Target, a cystatin domain-containing protein from Chenopodium quinoa: MSSSAQQKNIPKGRIPVDPKDPKIQEVAPWAVAEYDKEQGKHLVYVRTLKAEREDMCGSTRYFIDLEASDDCKINKYYAQVLEIVCQTPTKKLEEFKQQGNAPIPVAN

Starting design, a 69-residue minibinder: RLFSEEQEKEFKSIIFQIAIRLYVFEELIEEPGEDSRNDYYFFIYTLNQLAKLFARLRKLFRKAREENQ

A model of the two together, with the target as the first chain:
């Protein structure tokens, strides 16, 4: 213990979150829409595959694996979103990237 | 031809999105989460997305009919 109340960037507080949790259902579609606005794509949020959160003083970071469709295909994406209390806008998209392609659900 | 090229593209997109939602809906029933309340919320979310897609489909057909008259 080297100093009082010191908070380090140690990822010990990454907590799994139910992909269907209402907060994830708020954040994940927001991330897709935000990326879509920036890139001018036609992405539609499908579902969250996995989610984690990291609680910090005054903010929460979400780590989200999600699926979104782009025209006639589904792709997997990773989104990282920082939510900050008492800030406008309250959310910042820190990272959004395509990972792998999801299987097409109907023999397409 | 019922649809213009743009309308046909929109139709196919809507149908694809409906198919995705039906697949997700089926998986929700087969793989419940740890909290049934969250499963219920996601079930309702999926139904709402389907309702929006059917509404879009109805609007597309109405617009196509109006343009053919």
């Amino acid at each position: 213990m080297s100093s009082s109340a010191q908070q380090k960037n140690i990822p010990k507080g990454r907590i799994p979150v139910d992909p269907k949790d209402p907060k994830i259902q708020e954040v994940a579609p927001w991330a897709v829409a935000e990326y879509d606005k920036e890139q001018g794509k036609h992405l539609v949020y499908v579902r969250t595959l996995k989610a984690e959160r990291e609680d910090m003083c005054g903010s929460t970071r979400y780590f989200i694996d999600l699926e979104a469709s782009d025209d006639c295909k589904i792709n997997k994406y990773y989104a990282q979103v920082l939510e900050i209390v008492c800030q406008t806008p309250t959310k910042k998209l820190e990272e959004f990237k395509q990972q792998g392609n999801a299987p097409i659900p109907v023999a397409n | 031809r019922l649809f213009s090229e743009e309308q046909e593209k929109e139709f196919k997109s809507i149908i694809f999105q409906i198919a995705i939602r039906l697949y997700v809906f089926e998986e929700l029933i087969e793989e419940p989460g740890e909290d049934s309340r969250n499963d219920y919320y996601f079930f309702i979310y999926t139904l709402n997305q389907l309702a929006k897609l059917f509404a879009r489909l109805r609007k597309l057909f109405r617009k196509a009919r109006e343009e053919n008259q």

The site on the target includes strand residues (Val44 to Arg47, Ser69, Lys73, Ile74), helix residues (Pro22, Gln25, Pro29) and loop residues (Asp18, Lys20, Asp21, His42, Asp71, Cys72, Ile104, Pro105). The binder faces it with two helices, the first lying mainly against the strands and the second mainly against the stretch from Asp18 to Pro29.

All structures and outcomes here come from computational prediction, and none has been tested experimentally. Each mutant carries one or more replacements in the binder and is compared with the template, the best design up to that point.

What does Arg21Phe, in the binder's first helix, do to binding?

Prediction: It is expected to help. The arginine hydrogen-bonds to the backbone of target Tyr45 and Val46, whereas the phenylalanine packs against target Val44 and Val46. Elsewhere, the binder's own Tyr45 gains a hydrogen bond to the backbone of target Tyr45, and binder Asn38 stops packing on target Asp18. Covering the valines with a nonpolar ring seems worth more than the arginine's bonds. This mutant becomes the template.

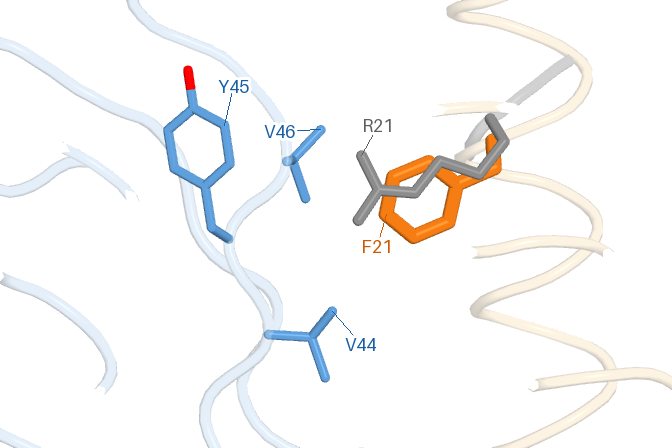
Arg21Phe beside target Val44, Tyr45 and Val46, with the old side chain gray, the new one orange and the target's residues blue. In every panel, a dashed line is a polar contact in that particular model; the discussion ignores those that don't recur across predictions.

How does Phe42Tyr, in the second helix, fare?

Prediction: This replacement is predicted to impair binding severely. The phenylalanine rests against target Lys20, Gln25 and Arg47, but with tyrosine the binder cannot be placed reliably. The added hydroxyl may lack room or a partner, though that is a guess without a trustworthy structure. Phe42 stays.

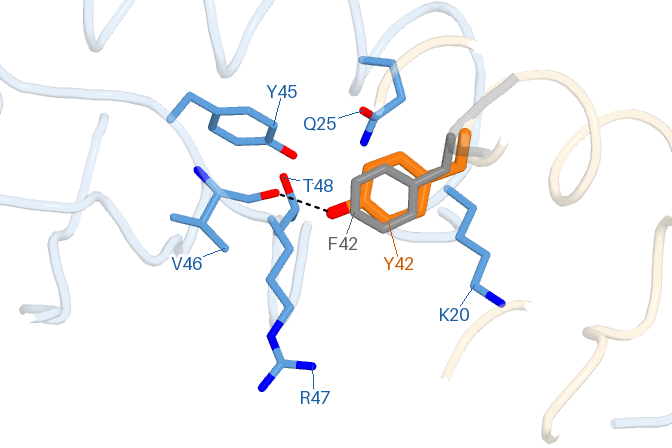
Phe42Tyr with target Lys20, Gln25 and Tyr45 to Thr48.

What follows from reversing a charge in the first helix with Glu27Arg?

Prediction: The reversal is expected to hurt. The glutamate forms a salt bridge with target Arg47, which the new arginine only grazes. An attraction has probably given way to repulsion between like charges, and the template keeps Glu27.

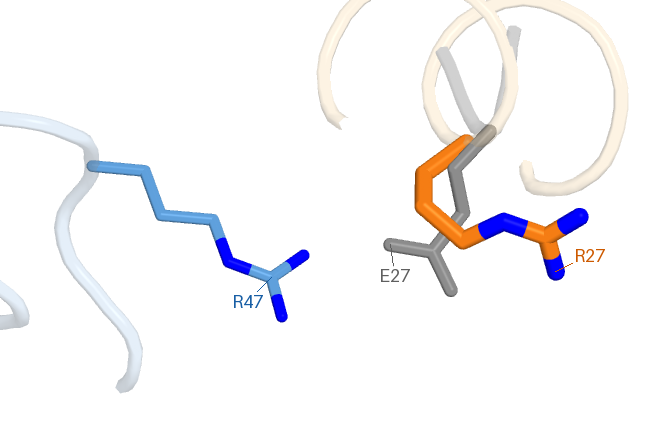
Glu27Arg and target Arg47.

What is the effect of Phe42Ile?

Prediction: Binding is predicted to be impaired. Isoleucine still packs on target Lys20 and Gln25 but no longer on Arg47, while the backbone of binder Glu31 gains a hydrogen bond to target Lys20. A short side chain that branches next to the backbone may fit this spot less well than the ring, which is retained.

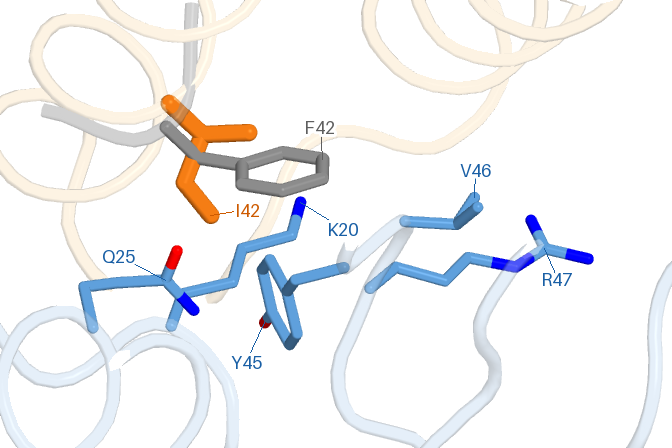
Phe42Ile with target Lys20, Gln25 and Tyr45 to Arg47.

What happens with Lys12Tyr + Asp39Thr, one replacement in each helix?

Prediction: Together they are expected to hurt. Either residue at position 12 only brushes target Cys72, but threonine gives up the salt bridge from Asp39 to target Lys20. The binder also shifts: its Ser13 and Gln17 gain hydrogen bonds to target Asp71 and the His42 backbone, respectively, while its Ile20 and Phe21 leave target Val46 and its Glu27 loses target Arg47. The broken Asp39 bridge is a plausible cause, but neither replacement is tested alone. Both are discarded.

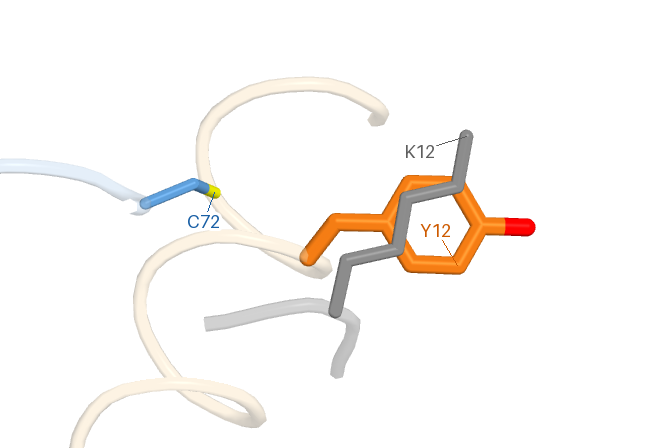
Lys12Tyr near target Cys72.

What comes of removing a side chain from the first helix with Phe16Gly?

Prediction: The removal is predicted to impair binding. The phenylalanine packs on target Cys72 and Lys73, whereas glycine scarcely reaches Cys72. New packing of binder Ile20 on target Cys72, and of binder Asn38 on target Asp18, apparently cannot make up for the ring. Glycine also tends to destabilize helices. The template is unchanged.

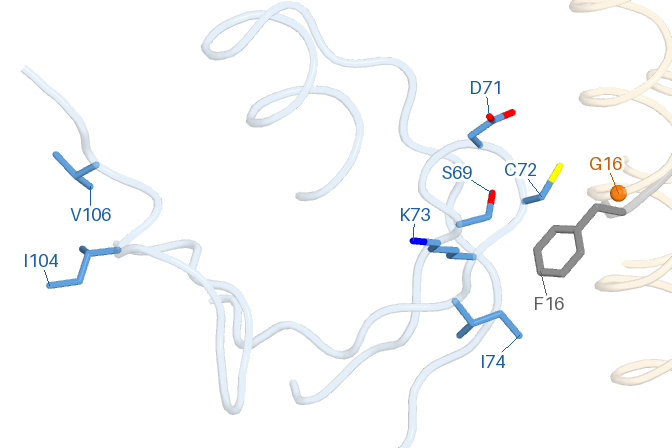
Phe16Gly with target Ser69, Asp71 to Ile74, Ile104 and Val106.

And if the next residue is shortened, with Gln17Asn?

Prediction: Binding is predicted to improve. In the current template, the glutamine makes only glancing contact with target Val44, Ser69 and Asp71. Asparagine packs on Val44 and hydrogen-bonds to Ser69, and binder Asn38 regains its packing on target Asp18. The shorter, less flexible side chain probably holds its amide in a better position. Asn17 is carried forward.

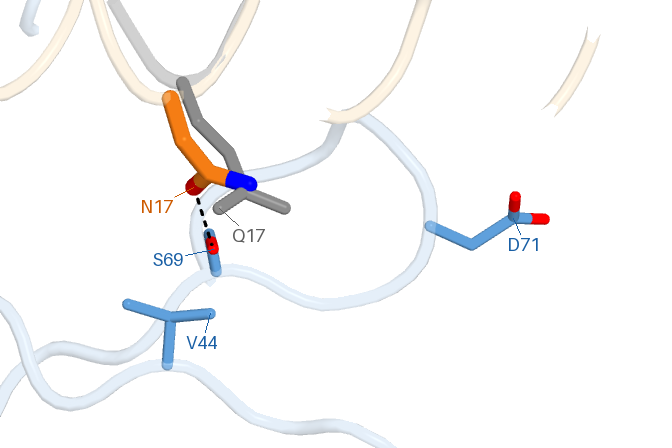
Gln17Asn with target Val44, Ser69 and Asp71.

How does Ser13Arg, one helical turn earlier, compare?

Prediction: It is expected to help. The serine merely skims target Cys72, while arginine lies against target Asp71 and forms a salt bridge with it. Length and positive charge together appear to recruit an acidic residue that serine leaves unused. Arg13 joins the template.

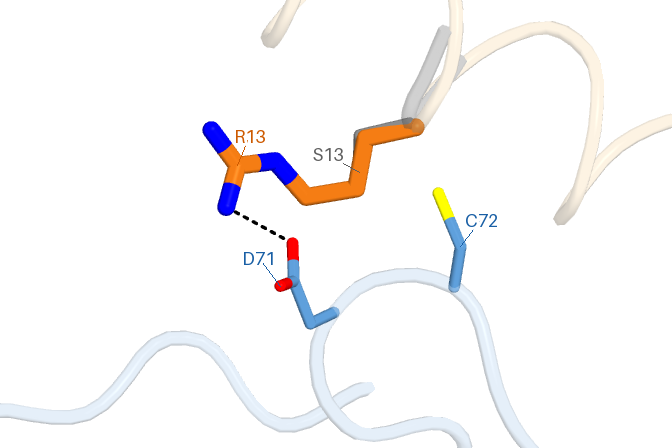
Ser13Arg with target Asp71 and Cys72.

What does Glu31Asp do in the loop between the binder's helices?

Prediction: No appreciable change in binding is expected. Both acidic residues make only marginal contact with target Lys20, so shortening the side chain seems to have little to disturb. Glu31 remains.

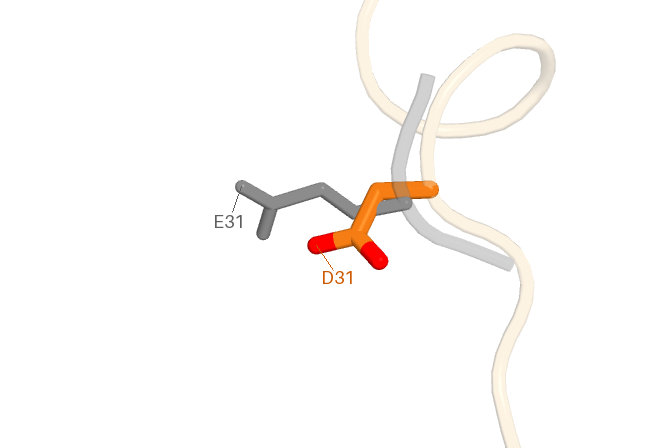
Glu31Asp, with the old binder laid onto the new pose and no target residue near enough to draw.

How does the pair Lys12Arg + Tyr45Phe, in the first and second helices, fare?

Prediction: The pair is predicted to improve binding. Arginine, like the lysine, hardly meets target Cys72. Phenylalanine packs on target Pro29 and Tyr45 just as the binder's tyrosine does. The contacts therefore do not explain the gain, and neither replacement can be credited alone. Both enter the template.

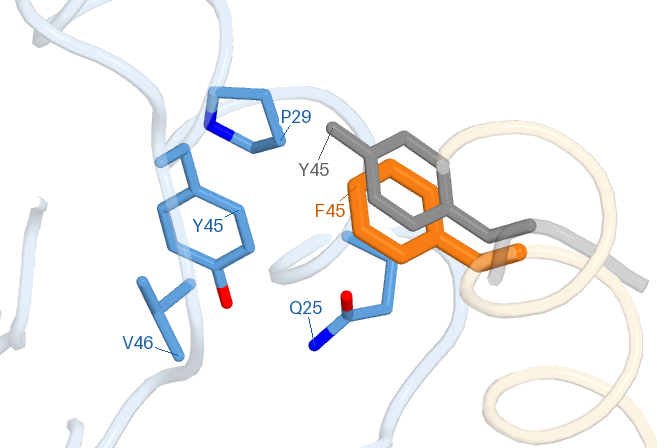
Binder Tyr45Phe with target Gln25, Pro29, Tyr45 and Val46.

What is the result of Gly33Ser, in the connecting loop?

Prediction: This mutant is expected to hurt binding. The glycine just grazes target Lys20, whereas serine hydrogen-bonds to target Asp18, and the backbone of binder Glu31 gains a bond to target Lys20. Added bonds do not account for a loss; perhaps the loop needs a backbone shape that glycine adopts more easily. Gly33 is kept.

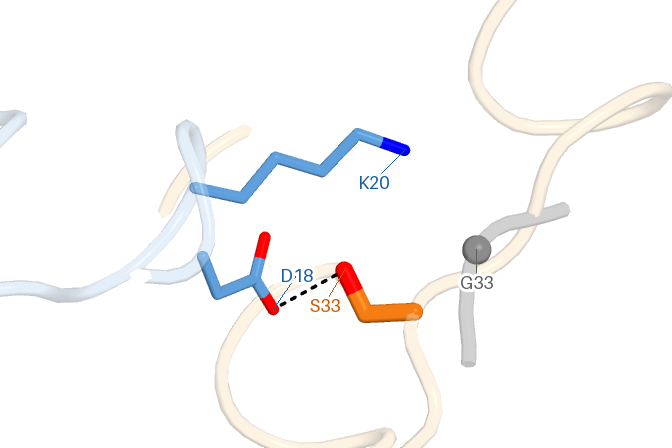
Gly33Ser with target Asp18 and Lys20.

What about trimming a first-helix side chain with Ile20Val?

Prediction: Binding is predicted to stay about the same. Valine packs on target Val46 and Ile74 as isoleucine does, suggesting that either branched nonpolar residue can cover this patch. The template retains Ile20.

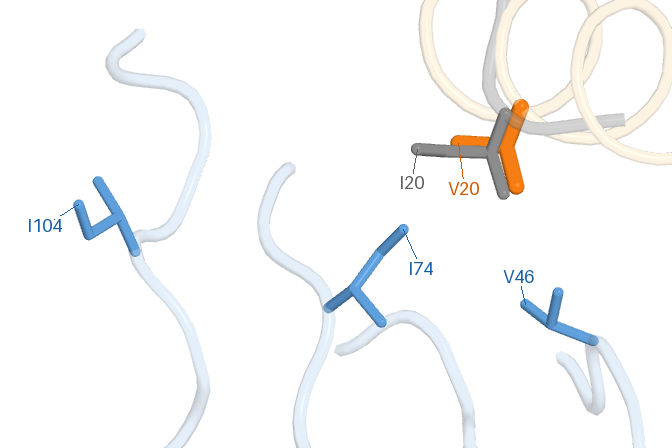
Ile20Val with target Val46, Ile74 and Ile104.

What does Phe54Met, farther along the second helix, bring?

Prediction: It is expected neither to help nor to hurt. Neither residue has a lasting contact with the target, and methionine preserves the position's nonpolar character. It is not adopted.

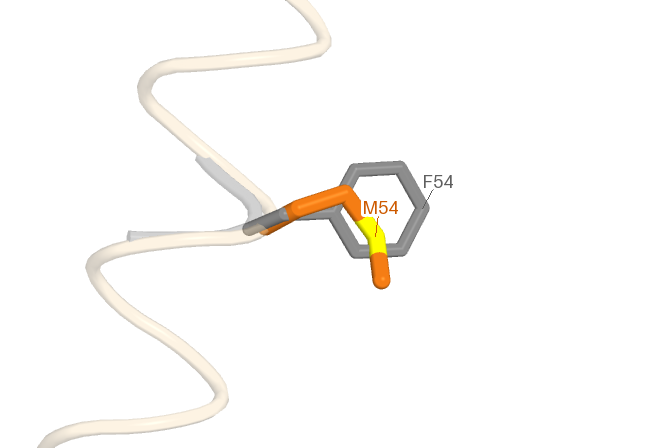
Phe54Met, with no target residue close enough to be drawn.

How does Tyr40Ala + Ala51Val, both in the second helix, turn out?

Prediction: The pair is predicted to leave binding essentially unchanged. Neither position touches the target consistently, before or after, which probably explains why the changes in size are tolerated. The template stays as it is.

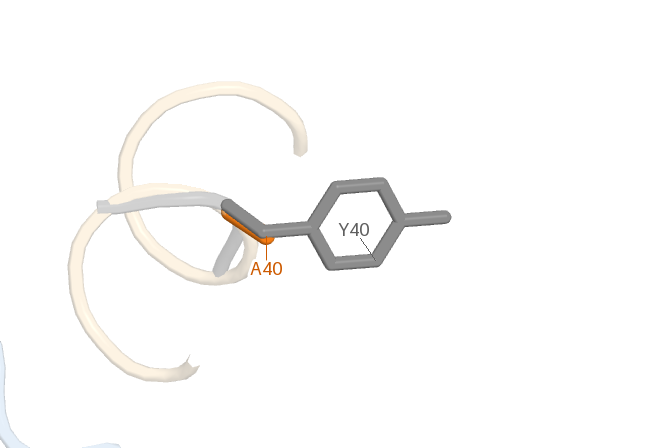
Tyr40Ala, with no target residue in drawing range.

What happens with Phe42Met?

Prediction: Little difference in binding is expected. Methionine keeps the ring's packing on target Lys20 and Gln25 and loses that on Arg47. Isoleucine has the same partners yet falls behind its template, so losing Arg47 cannot be the whole explanation there. The flexible, unbranched methionine may adapt to the space better. Phe42 remains in place.

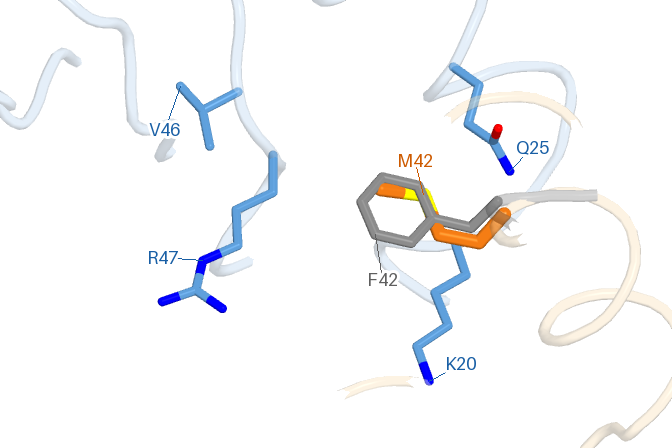
Phe42Met with target Lys20, Gln25, Val46 and Arg47.

What is the effect of exchanging one ring for another with Phe21His?

Prediction: The exchange is predicted to impair binding. Histidine hydrogen-bonds to the backbone of target Tyr45 but gives up the phenylalanine's packing on target Val44 and Val46. This echoes the original arginine and supports the inference that nonpolar cover matters more here than a backbone bond. Phe21 stays.

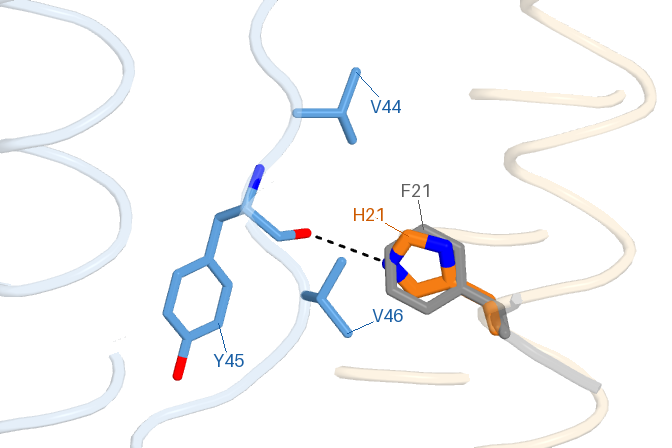
Phe21His beside target Val44, Tyr45 and Val46.

How does Phe16Trp + Phe42Gln fare?

Prediction: The combination is expected to hurt greatly. In this template, Phe16 packs on target Ser69, Cys72, Lys73 and Ile74; tryptophan hydrogen-bonds to Ser69 and still packs on the others. Glutamine keeps target Lys20 and Gln25 but loses Arg47, as methionine does without penalty. These modest contact changes do not explain so large a drop. Tryptophan's bulk, glutamine's polarity or both could be responsible, and neither is kept.

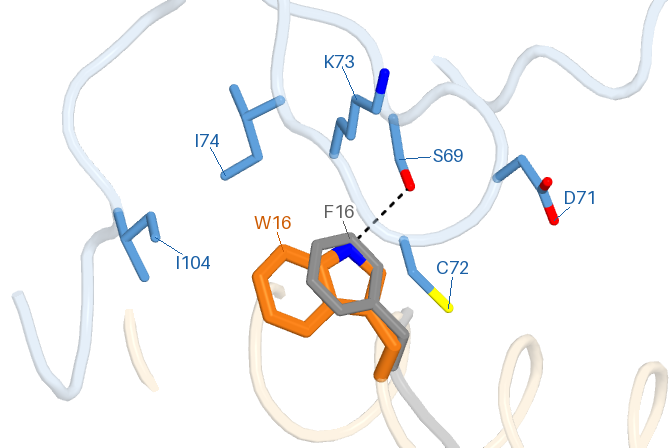
Phe16Trp with target Ser69, Asp71 to Ile74 and Ile104.

What does Phe16Leu do?

Prediction: It is predicted to impair binding sharply. Leucine holds on to target Cys72 but loses Ser69, Lys73 and Ile74, and binder Arg13 stops packing on target His42 and Asp71. Taken with the glycine mutant, this suggests that the position needs the ring's broad surface, which may also help seat Arg13. The template keeps Phe16.

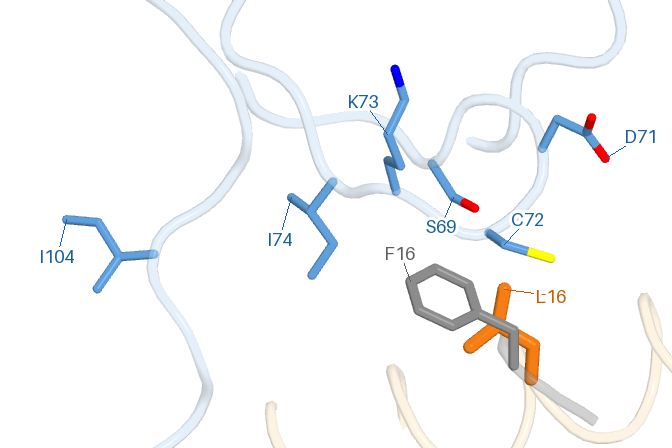
Phe16Leu with target Ser69, Asp71 to Ile74 and Ile104.

The best design overall carries Lys12Arg + Ser13Arg + Gln17Asn + Arg21Phe + Tyr45Phe. It is predicted to bind far better than the starting design, and its interface is modelled with confidence.

Final design: RLFSEEQEKEFRRIIFNIAIFLYVFEELIEEPGEDSRNDYYFFIFTLNQLAKLFARLRKLFRKAREENQ

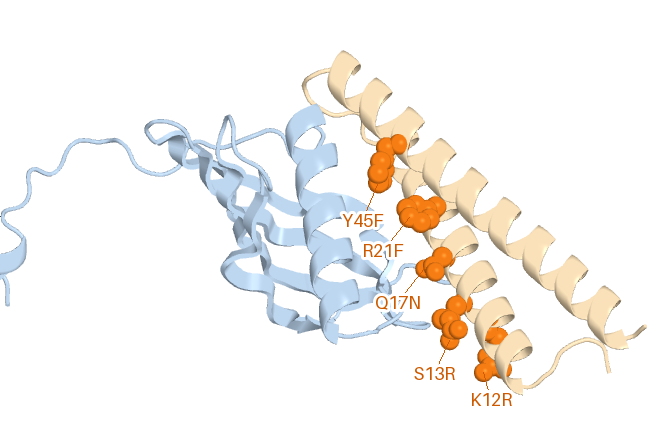
The whole final complex, with the target pale blue, the binder pale orange and the side chains that differ from the start as orange spheres.

Against this target, the predictions favor a nonpolar core along the binder's first helix: Phe16 on target Ser69 and Cys72 to Ile74, isoleucine or valine at position 20 on target Val46 and Ile74, and Phe21 over target Val44 and Val46. Around that core they favor matched polar partners, with binder Arg13 facing target Asp71, Asn17 facing target Ser69 and Glu27 facing target Arg47.

On the second helix, they favor phenylalanine or methionine at position 42, against target Lys20 and Gln25. Binder Phe45, on target Pro29 and Tyr45, is supported only together with Arg12, and the case for binder Asp39 opposite target Lys20 also rests on a double mutant. Binder positions 31, 40, 51 and 54 tolerate the replacements tried.

The predictions argue against glycine or leucine at binder position 16, arginine or histidine at 21, a positive charge at 27, serine in place of Gly33, tyrosine or isoleucine at 42, and Trp16 combined with Gln42. Above all, they disfavor trading well-fitted nonpolar packing for a hydrogen bond.